# Vasohibin 1 minibinder: working the N-terminal helices and the Phe65 loop

Vasohibin 1 is an enzyme that removes the C-terminal tyrosine of alpha-tubulin. The site on it treated here is awkward because it is chemically mixed: greasy side chains from two helices and the nearby loops sit among arginines, lysines and glutamates. A binder has to cover the greasy part and still answer the charges around it. The starting design was a 63-residue minibinder that laid two helices across the site. Nothing on this page was measured in a lab: the structures were modelled, and each effect was called from how well a structure prediction model rated the interface.

Target, Vasohibin 1 (possibly one domain of it): MWRHVARIHPDGERVAERIRGAADLPKIPIPSVPAFQPSTPIPERLEAVQRYIRELQYNHTGTQFFEIKKSRPLTGLMDLAKEMTKEALPIKCLEAVILGIYLTNNMTTLDRFPISFKTHFSGNYFRHIVLGVNFGGRYGALGISRREELMYKAPVFRTLSELIFDFEEAYRRCWHTLKKVKLGHCVSHDPHSVEQIEWKHSILDLDKLSREDFRKELERHARDMRLKIGKGTGPPSPTKDRKKDVSSPQRGQASPHRRNSRGDRRPSGEKKPADSKAMPDLNGYQIRV

Starting binder: MSEEEEELDELIKAANALLKYIRENEDDEDPEVIEELREFHRALYRYILELFDRIEEREDDDD

Here is the predicted structure of the unmutated complex.
């Protein structure tokens, strides 16, 4: 192993010597993707999926291992999720959502919908995303975070509002103020679907909504999901030919060589892009999950 | 820069070089060799994440 690292790194021998001196690490097996018998209850399956996601670990290094374009057809995102299971790298919250969808596609009685949060703490804004789930009329979540209370929720909440208020309270305990919630529509269970995920079916700005209106909008979103209202507004409706791009742009091939590319492609007239290291806690120690 | 921060930077460079090798050769190399390299890379990254956690704890200036 060390000789191989020494050969491939520009400073190979020095780096290999540093690793030998710092770490005598046993190899860690690639986690097995959970597989289920048909008789396994859905809540048990969700727990196993969440354990698998935790086993990959939260990636708080700022390294980007996967390029996720939220506008890709579901089939392309599912191919990427399959790659995530092969590589078993640490993941961020959006990767966990894509992976959660992939791992629950066979659970046809489970609804899955993305939930995005925008929060404020100590002069900065933060974004997070989880995969909301609904089983038997009860809401829960899958995801990954540094904070335990901002990821997995067993499907025990009777309303979408109760789930969201639980997340808001978890944020309040770590001094974050919830500013915005974006709720997607239910995601297709067909891993080969050409449909896009509807990430923003509802956009709720808590600076503009009273508490009562916020709750009403959440329950309206839940009704829209239950009754499938607004679901046909996304391109590419399977029966509509308005956005059937069958050409295979090179982007559709999701090149493996683009992972971890340096030089983010955005021309940065902005602030430092790497500040997303996300070290937001004044007392990183006291803000536990 | 502390000794742990220097170690972290060097480990990240090594881990990224290893991952690049795995990705470029996964179709051409022996699958058992690739799996062993991934298992080592996972152990290395777990240690990297532990170092991140220790550095953050020291920023609280205890002890």
């Amino acid at each position: 192993m060390w000789r191989h690292v020494a050969r491939i790194h520009p400073d190979g021998e020095r780096v290999a010597e540093r690793i030998r001196g710092a770490a005598d690490l046993p190899k860690i097996p690639i986690p097995s993707v959970p597989a289920f018998q048909p008789s396994t209850p859905i809540p048990e399956r969700l727990e196993a999926v969440q354990r698998y996601i935790r086993e990959l670990q939260y990636n708080h290094t700022g390294t980007q291992f996967f390029e996720i374009k939220k506008s890709r057809p579901l089939t392309g995102l599912m191919d990427l999720a399959k790659e995530m299971t092969k590589e078993a790298l640490p993941i961020k919250c959006l990767e966990a959502v894509i992976l959660g969808i992939y791992l629950t596609n066979n659970m046809t009685t489970l609804d899955r919908f993305p939930i995005s949060f925008k929060t404020h703490f100590s002069g900065n804004y933060f974004r997070h995303i989880v995969l909301g789930v609904n089983f038997g009329g009860r809401y829960g979540a899958l995801g990954i975070s540094r904070r335990e209370e901002l990821m997995y929720k067993a499907p025990v909440f009777r309303t979408l509002s109760e789930l969201i208020f639980d997340f808001e309270e978890a944020y309040r305990r770590c001094w974050h103020t919830l500013k915005k919630v974006k709720l997607g529509h239910c995601v297709s269970h067909d891993p080969h679907s050409v449909e896009q995920i509807e990430w923003k079916h509802s956009i709720l700005d808590l600076d503009k909504l009273s508490r009562e209106d916020f709750r009403k909008e959440l329950e309206r979103h839940a009704r829209d999901m239950r009754l499938k209202i607004g679901k046909g507004t996304g391109p590419p409706s399977p029966t509509k030919d308005r956005k059937k791009d069958v050409s295979s742009p090179q982007r559709g091939q999701a090149s493996p060589h683009r992972r971890n590319s340096r030089g983010d492609r955005r021309p940065s007239g902005e602030k430092k892009p790497a500040d997303s290291k996300a070290m937001p806690d004044l007392n990183g120690y006291q803000i536990r999950v | 820069m502390s000794e742990e921060e220097e170690e972290l930077d060097e480990l990240i460079k090594a881990a990224n070089a290893l991952l690049k090798y795995i990705r470029e050769n996964e179709d051409d190399e022996d699958p058992e060799v690739i799996e062993e390299l991934r298992e080592f890379h996972r152990a290395l990254y777990r240690y990297i994440l532990e170092l991140f956690d220790r550095i953050e704890e020291r920023e609280d200036d205890d002890d």

## Helix 2 along Lys27 and Ile28

The first mutant carried E26D + E39P + E57A + D62N. Binder Glu39, within helix 2, packed on target Lys27, Ile28 and Pro29 and shared a backbone-to-backbone H-bond with Ile28. Glu26, in the loop, sat near target Glu83, a like charge; Glu57 and Asp62 had no steady contact. Computationally, this binder bound far less favorably than the starting design, which stayed the running best. The model no longer settled on a placement, so there were no new contacts to read. Proline fits poorly inside a helix, which probably hurt here.

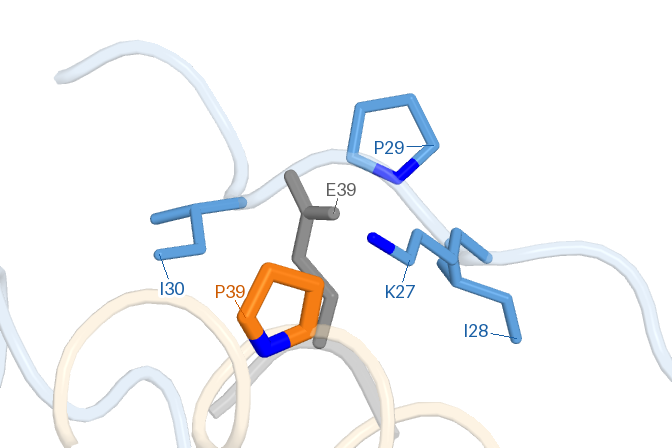
Close-up of E39P, old side chain gray, new one orange, and target residues Lys27, Ile28, Pro29 and Ile30 blue. Dashes in these pictures mark polar contacts in a single prediction; the text goes by what most predictions agree on, which may be fewer bonds.

The next mutant combined E7F + L37E + E39F + R46N. Binder Leu37 packed on target Met1, and Glu39 held the contacts just described. Arg46 packed on Ile28 and Gln57 and paired with Glu55, while Glu7 only grazed Arg18. What this variant did to predicted binding, relative to the running best, was reduce it sharply, and it was dropped. Again no reliable pose came back. One likely factor was the charge that L37E placed against a greasy methionine.

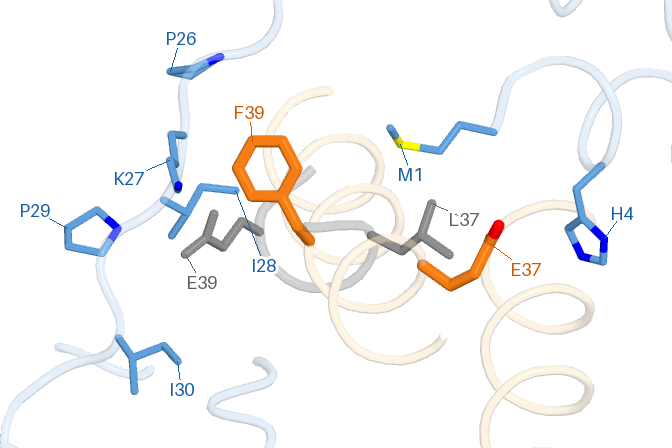
Close-up of L37E and E39F, with target residues Met1, His4, Pro26, Lys27, Ile28, Pro29 and Ile30.

## Helix 2 over Thr61, His60 and Arg146

Y45F + F52H came next. Binder Tyr45 made an H-bond to target Thr63 and packed on Phe65 and Pro90; Phe52 packed on His60. Together, the swaps yielded a predicted tighter binder and became the running best. Phe45 gave up the H-bond but packed on Thr61, Phe65 and Pro90, and His52 added an H-bond to His60 while still packing on it. The pose also shifted, bringing Phe40 onto Val5. A polar partner for His60 may have helped, though the two swaps were never separated.

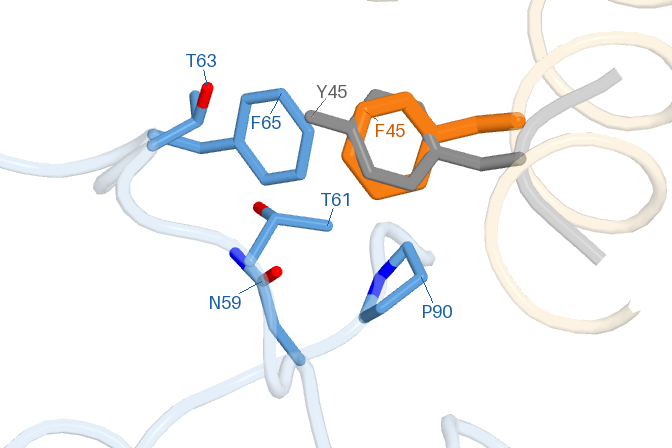
Close-up of Y45F, with target residues Asn59, Thr61, Thr63, Phe65 and Pro90.

Another mutant held E7K + Y47W + L49F + E56K. Binder Glu7 now packed on target Arg18, Tyr47 on Ala22 and Leu25, and Leu49 on His60 and Pro90; Glu56 formed a salt bridge with Arg146. E7K + Y47W + L49F + E56K: a much worse binder, by prediction, and not kept. The pose was lost. Two of the swaps set a lysine near a target arginine, so repulsion is a plausible contributor.

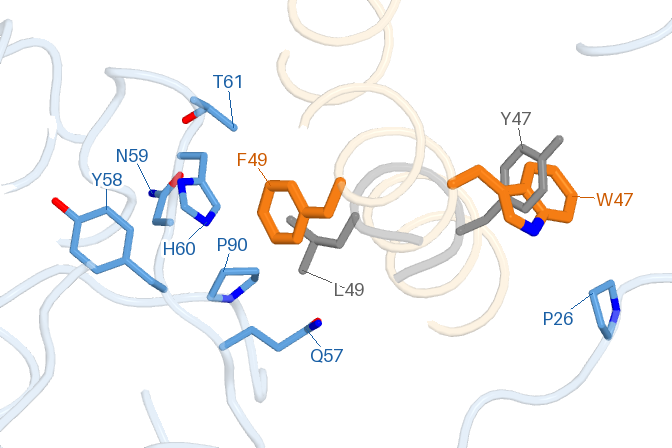
Close-up of Y47W and L49F, with target residues Pro26, Gln57, Tyr58, Asn59, His60, Thr61 and Pro90.

E10K + K13D + I48L + H52F followed. Binder Glu10 paired with target Arg14, His52 had its H-bond and packing on His60, and Lys13 and Ile48 made only slight contact with His9 and Thr61. After these swaps, the binder was expected to bind far more loosely, and the running best stood. Phe52 still packed on His60, without the H-bond. Lys10 and Asp13 merely skimmed His9, and Leu48 touched nothing steadily. Losing the Glu10 charge pair probably counted against it.

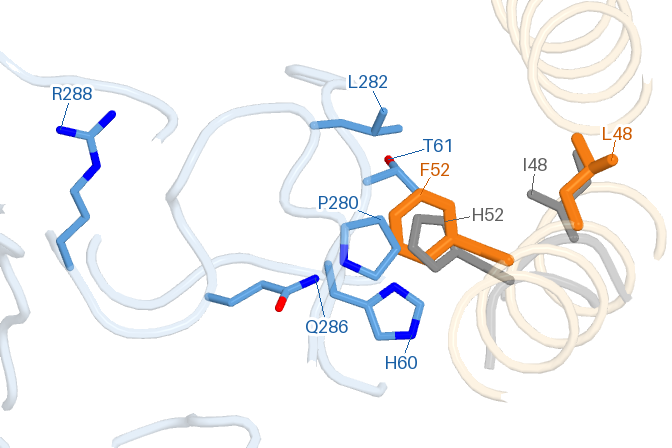
Close-up of I48L and H52F, with target residues His60, Thr61, Pro280, Leu282, Gln286 and Arg288.

The following mutant had E7L + A17V + Y21R + D53Y. Binder Glu7 packed on target Arg18, and Ala17 lay lightly against Ile8 and His9. Tyr21 made an H-bond to Arg7 and packed on Ile8; Asp53 made an H-bond to His60 and a salt bridge with Arg146. Seemingly, the variant's predicted affinity was lower than that of the running best, which was retained. Val17 gained packing on His9 and Pro10, and Arg21 stayed on Ile8 without the H-bond. Tyr53 only brushed His60, so the missing negative charge opposite Arg146 is a likely cost.

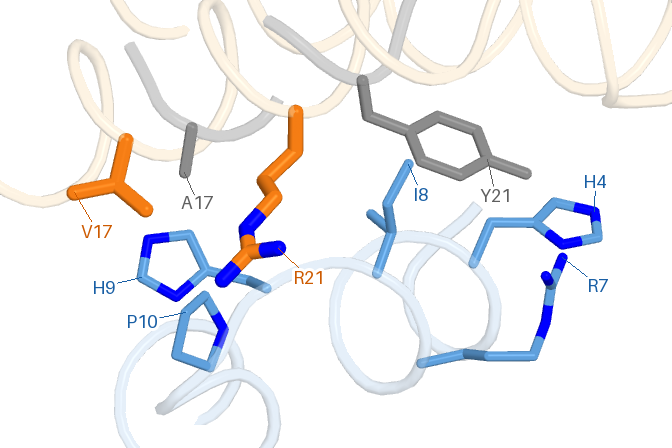
Close-up of A17V and Y21R, with target residues His4, Arg7, Ile8, His9 and Pro10.

## Helix 1 against Phe65 and Leu89

E7N + L19Q touched helix 1 alone. Binder Leu19 packed on target Phe65 and Leu89, and Glu7 on Arg18. Computationally, the double swap compared very unfavorably with the running best and was set aside. No dependable pose remained. The polar amide of Gln19 was probably a poor match for two greasy neighbors, although E7N came along with it.

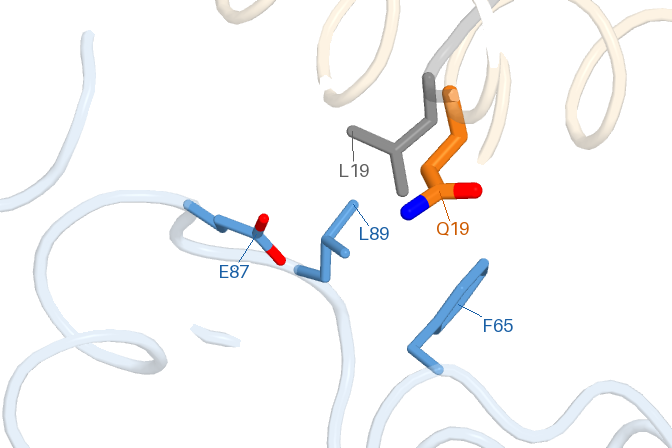
Close-up of L19Q, with target residues Phe65, Glu87 and Leu89.

A14V + R23P also fell in helix 1. Binder Ala14 packed on target His9 and Val15; Arg23 made an H-bond to the backbone of Phe65 and a salt bridge with Glu87. What this variant did to predicted binding was reduce it by a wide margin, so it was not carried forward. The modelled placement dissolved. R23P removed a positive charge that had faced Glu87, a likely part of the loss.

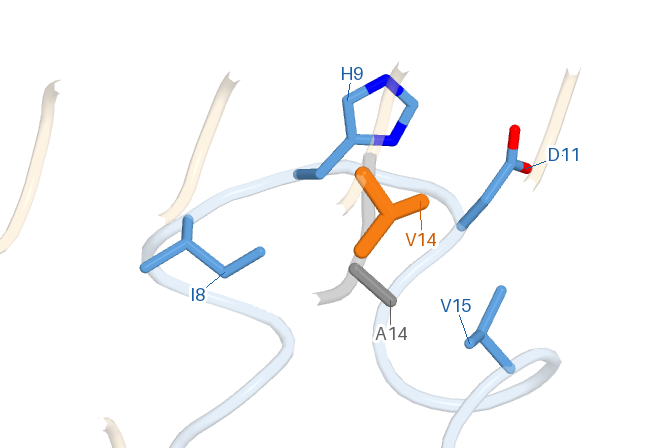
Close-up of A14V, with target residues Ile8, His9, Asp11 and Val15.

In L37V + D53N, binder Leu37 had packed on target Met1 and His4, and Asp53 had held His60 and Arg146. The pair of swaps yielded a predicted much looser binder, and the running best was unchanged. The pose moved: Val37 packed on Ile8, Asn53 had no steady contact, and Leu19 came off Phe65 and Leu89. Arg23 turned to Glu67 instead. Neutral Asn53 could no longer pair with Arg146, which may have weakened that end.

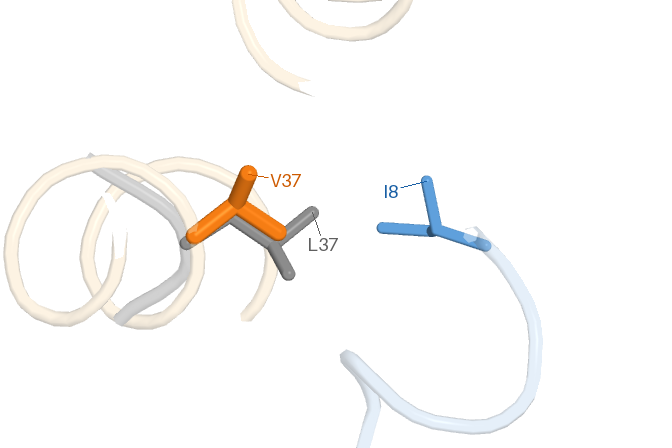
Close-up of L37V, the old binder laid onto the new pose, with target residue Ile8.

## Both helices around Trp2, Val15 and Ile19

I12L + L19W + E29D + F40Y reached both helices and the loop. Binder Ile12 packed on target Thr61, Leu19 on Phe65 and Leu89, and Phe40 on Met1, Trp2, Val5, Ile19 and Leu25; Glu29 grazed His4. I12L + L19W + E29D + F40Y: a better binder, by prediction, and the new running best. Trp19 covered Glu87 as well as Phe65 and Leu89. Tyr40 kept most of its packing and added an H-bond to the backbone of Ile19, while Arg23 now paired with Glu83. The larger aromatic surface at 19 plausibly helped, but no single swap can claim the gain.

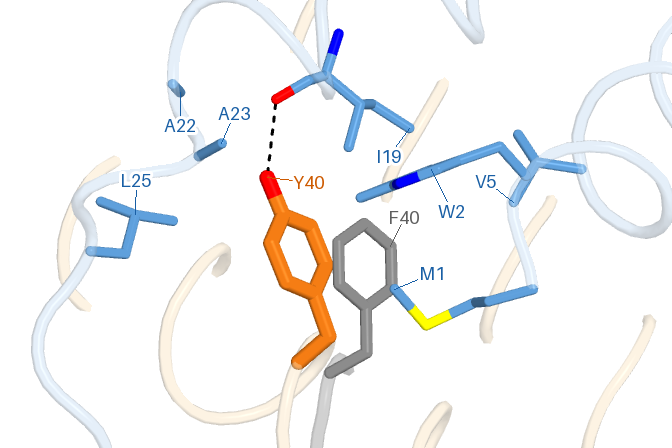
Close-up of F40Y, with target residues Met1, Trp2, Val5, Ile19, Ala22, Ala23 and Leu25.

A15S + A17M + L18I + D60A was built on that. Binder Ala17 packed on target His9 and Leu18 lightly met Val5; Ala15 and Asp60 had no steady contact. After these swaps, the binder was predicted to bind tighter, and it replaced the running best. Met17 packed on Asp11 and Val15, Ile18 packed on Val15, and Ser15 just reached Phe65. More greasy surface over Val15 is a reasonable explanation, with the credit shared.

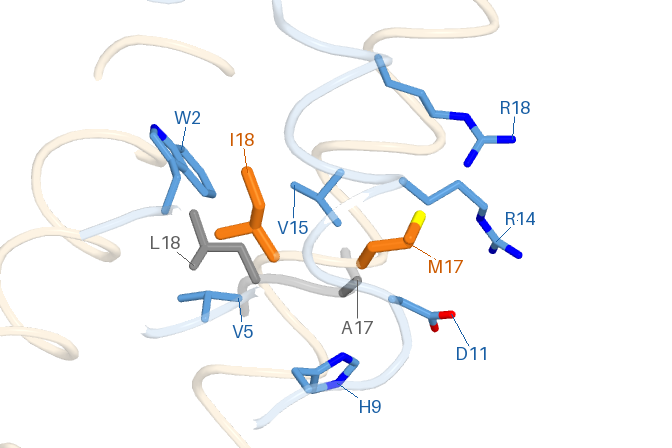
Close-up of A17M and L18I, with target residues Trp2, Val5, His9, Asp11, Arg14, Val15 and Arg18.

## Helix 2 over Ile19, Leu25 and Ile28

For Y40V + R46T, binder Tyr40 now packed on target Trp2, Ile19 and Leu25, with an H-bond to the backbone of Ala22. Arg46 packed on Ile28, Gln57 and Pro90 and made H-bonds to Gln57 and to the backbone of Leu56 and Ala88. Seemingly, the variant's predicted affinity was lower, and the running best held. Val40 touched only Met1 and Trp2, and Thr46 only Ile28. Both new side chains were smaller, which probably left the surface less well covered.

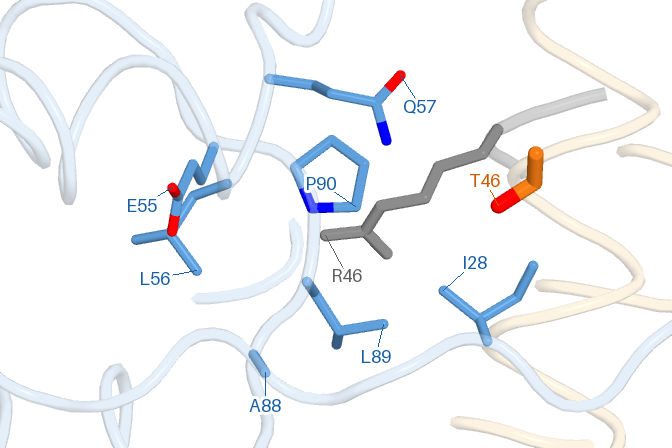
Close-up of R46T, with target residues Ile28, Glu55, Leu56, Gln57, Ala88, Leu89 and Pro90.

K13N + D29P + Y40R + R42N returned to Tyr40. Binder Arg42 packed on target Ile30 and made H-bonds to the backbone of Lys86 and Glu87; Lys13 packed on Arg18 despite the like charge, and Asp29 hardly met His4. Computationally, this mutant compared unfavorably with the running best and was discarded. Arg40 packed on Ile19 alone, and Asn42 kept only the Glu87 backbone H-bond. A charged side chain was probably a poor substitute for an aromatic ring at 40.

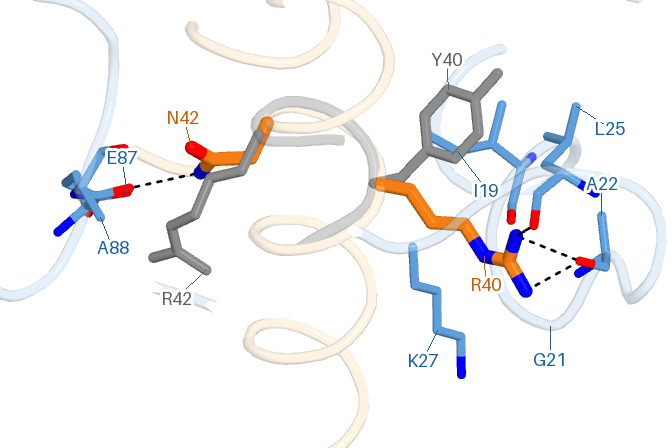
Close-up of Y40R and R42N, with target residues Ile19, Gly21, Ala22, Leu25, Lys27, Glu87 and Ala88.

L12Y + Y40L paired a slight contact, binder Leu12 near target Thr63, with the established Tyr40 contacts. What it did to predicted binding was reduce it, so it went no further. Tyr12 packed on Thr61, and Leu40 on Met1 and Trp2. Leu40 was greasy but lacked the ring and the polar group, a possible reason for the drop.

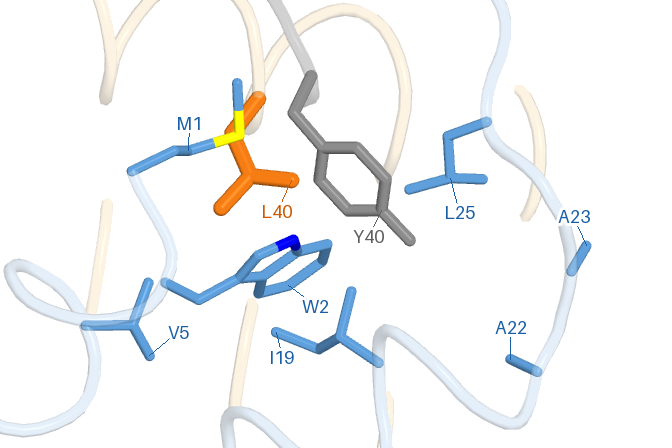
Close-up of Y40L, with target residues Met1, Trp2, Val5, Ile19, Ala22, Ala23 and Leu25.

R23H + E36W + Y40M + A43D spanned both helices. Binder Arg23 paired with target Glu83, Glu36 packed on Met1, Ala43 packed on Leu25, and Tyr40 was as before. The four swaps yielded a predicted far looser binder, leaving the running best in place. Trp36 packed on Met1, Trp2 and Val5, and Asp43 gained an H-bond to the backbone of Ile28, yet Met40 made only light contacts and His23 none that lasted. Loss of the Arg23 charge pair may have outweighed the gains.

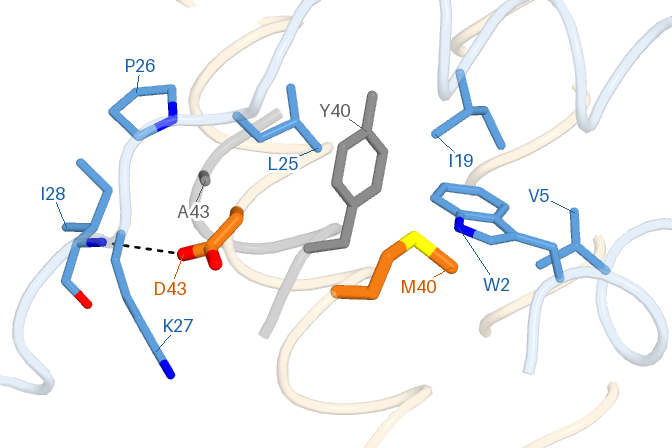
Close-up of Y40M and A43D, with target residues Trp2, Val5, Ile19, Leu25, Pro26, Lys27 and Ile28.

Y40F + E56I changed Tyr40 again, along with binder Glu56 and its salt bridge to target Arg146. Y40F + E56I: essentially no change in predicted binding, and the running best was kept. Phe40 lost the backbone H-bond but packed on Met1, Trp2, Val5, Ile19 and Leu25; Ile56 packed on Arg146. Greasy contact may have made up for the lost polar ones, though opposite effects could also have cancelled.

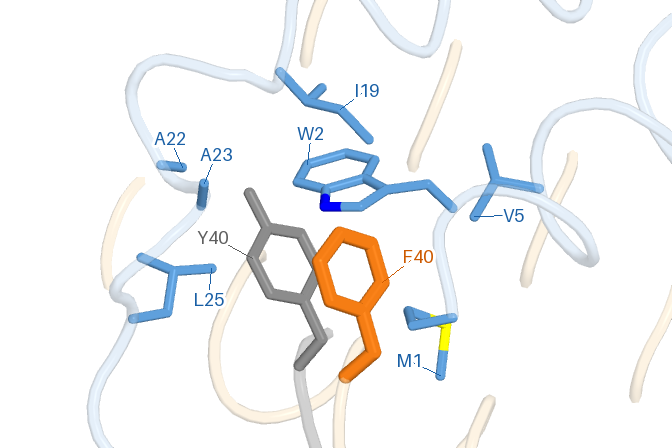
Close-up of Y40F, with target residues Met1, Trp2, Val5, Ile19, Ala22, Ala23 and Leu25.

## Helix 2 at Glu87 and Arg146

In R38T + E56M, binder Arg38 had packed on target Glu87 and formed a salt bridge with it, and Glu56 had paired with Arg146. After these swaps, the binder was predicted to bind much more loosely, and the running best remained. Thr38 scarcely reached Glu87, and Met56 only skirted Leu282 and Arg288. The lost charge pair with Glu87 is a likely contributor.

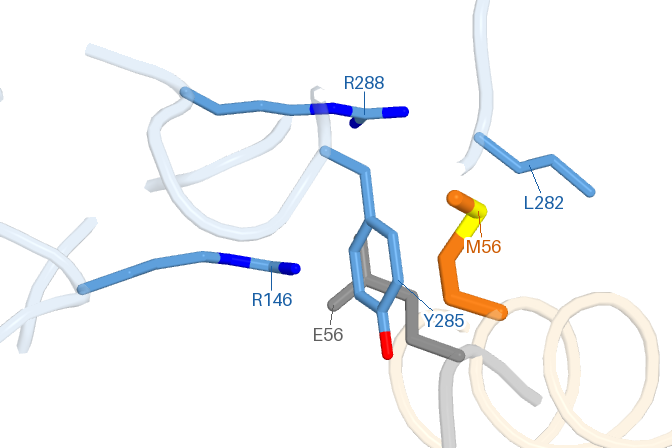
Close-up of E56M, with target residues Arg146, Leu282, Tyr285 and Arg288.

## The finished design

The overall best was the mutant that added A15S + A17M + L18I + D60A to the earlier gains. It was predicted to bind far better than the starting design.

Final binder: MSEEEEELDELLKASNMIWKYIRENEDDDDPEVIEELREYHRALFRYILELHDRIEEREADDD

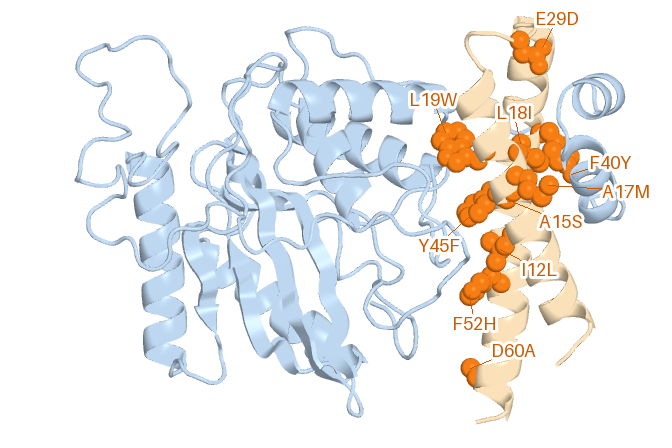
The whole final complex, target pale blue and binder pale orange, with side chains that differ from the start as orange spheres.

## What this site wants from a binder

The predictions favor an aromatic side chain at binder position 40, over target Trp2, Ile19 and Leu25. Tyr and Phe both served there, while every mutant with Val, Arg, Leu or Met came out worse, always with other swaps aboard. At 19, facing Phe65 and Leu89, they favor a large greasy residue: Trp was part of a gain, Gln part of a large loss. Met17 and Ile18 suit the ground near Val15, and Phe45 with His52 suits the stretch from His60 to Pro90, each pair credited only jointly.

Around that core, the predictions favor keeping charges matched: Arg23 and Arg38 toward Glu83 and Glu87, and Asp53 toward Arg146. Arg42 and Arg46 are best left long and polar, reaching backbone and side chains near Ile28 and Glu87. Glu56 looks more negotiable, since Ile there came with no net change, although Lys and Met appeared in losing mutants.

What to avoid, on the same evidence, is proline within either helix, a charge at 37 beside Met1, and short or neutral stand-ins for the paired arginines and Asp53. Most of these swaps were tested in company, so they are best treated as strong suspicions to test singly.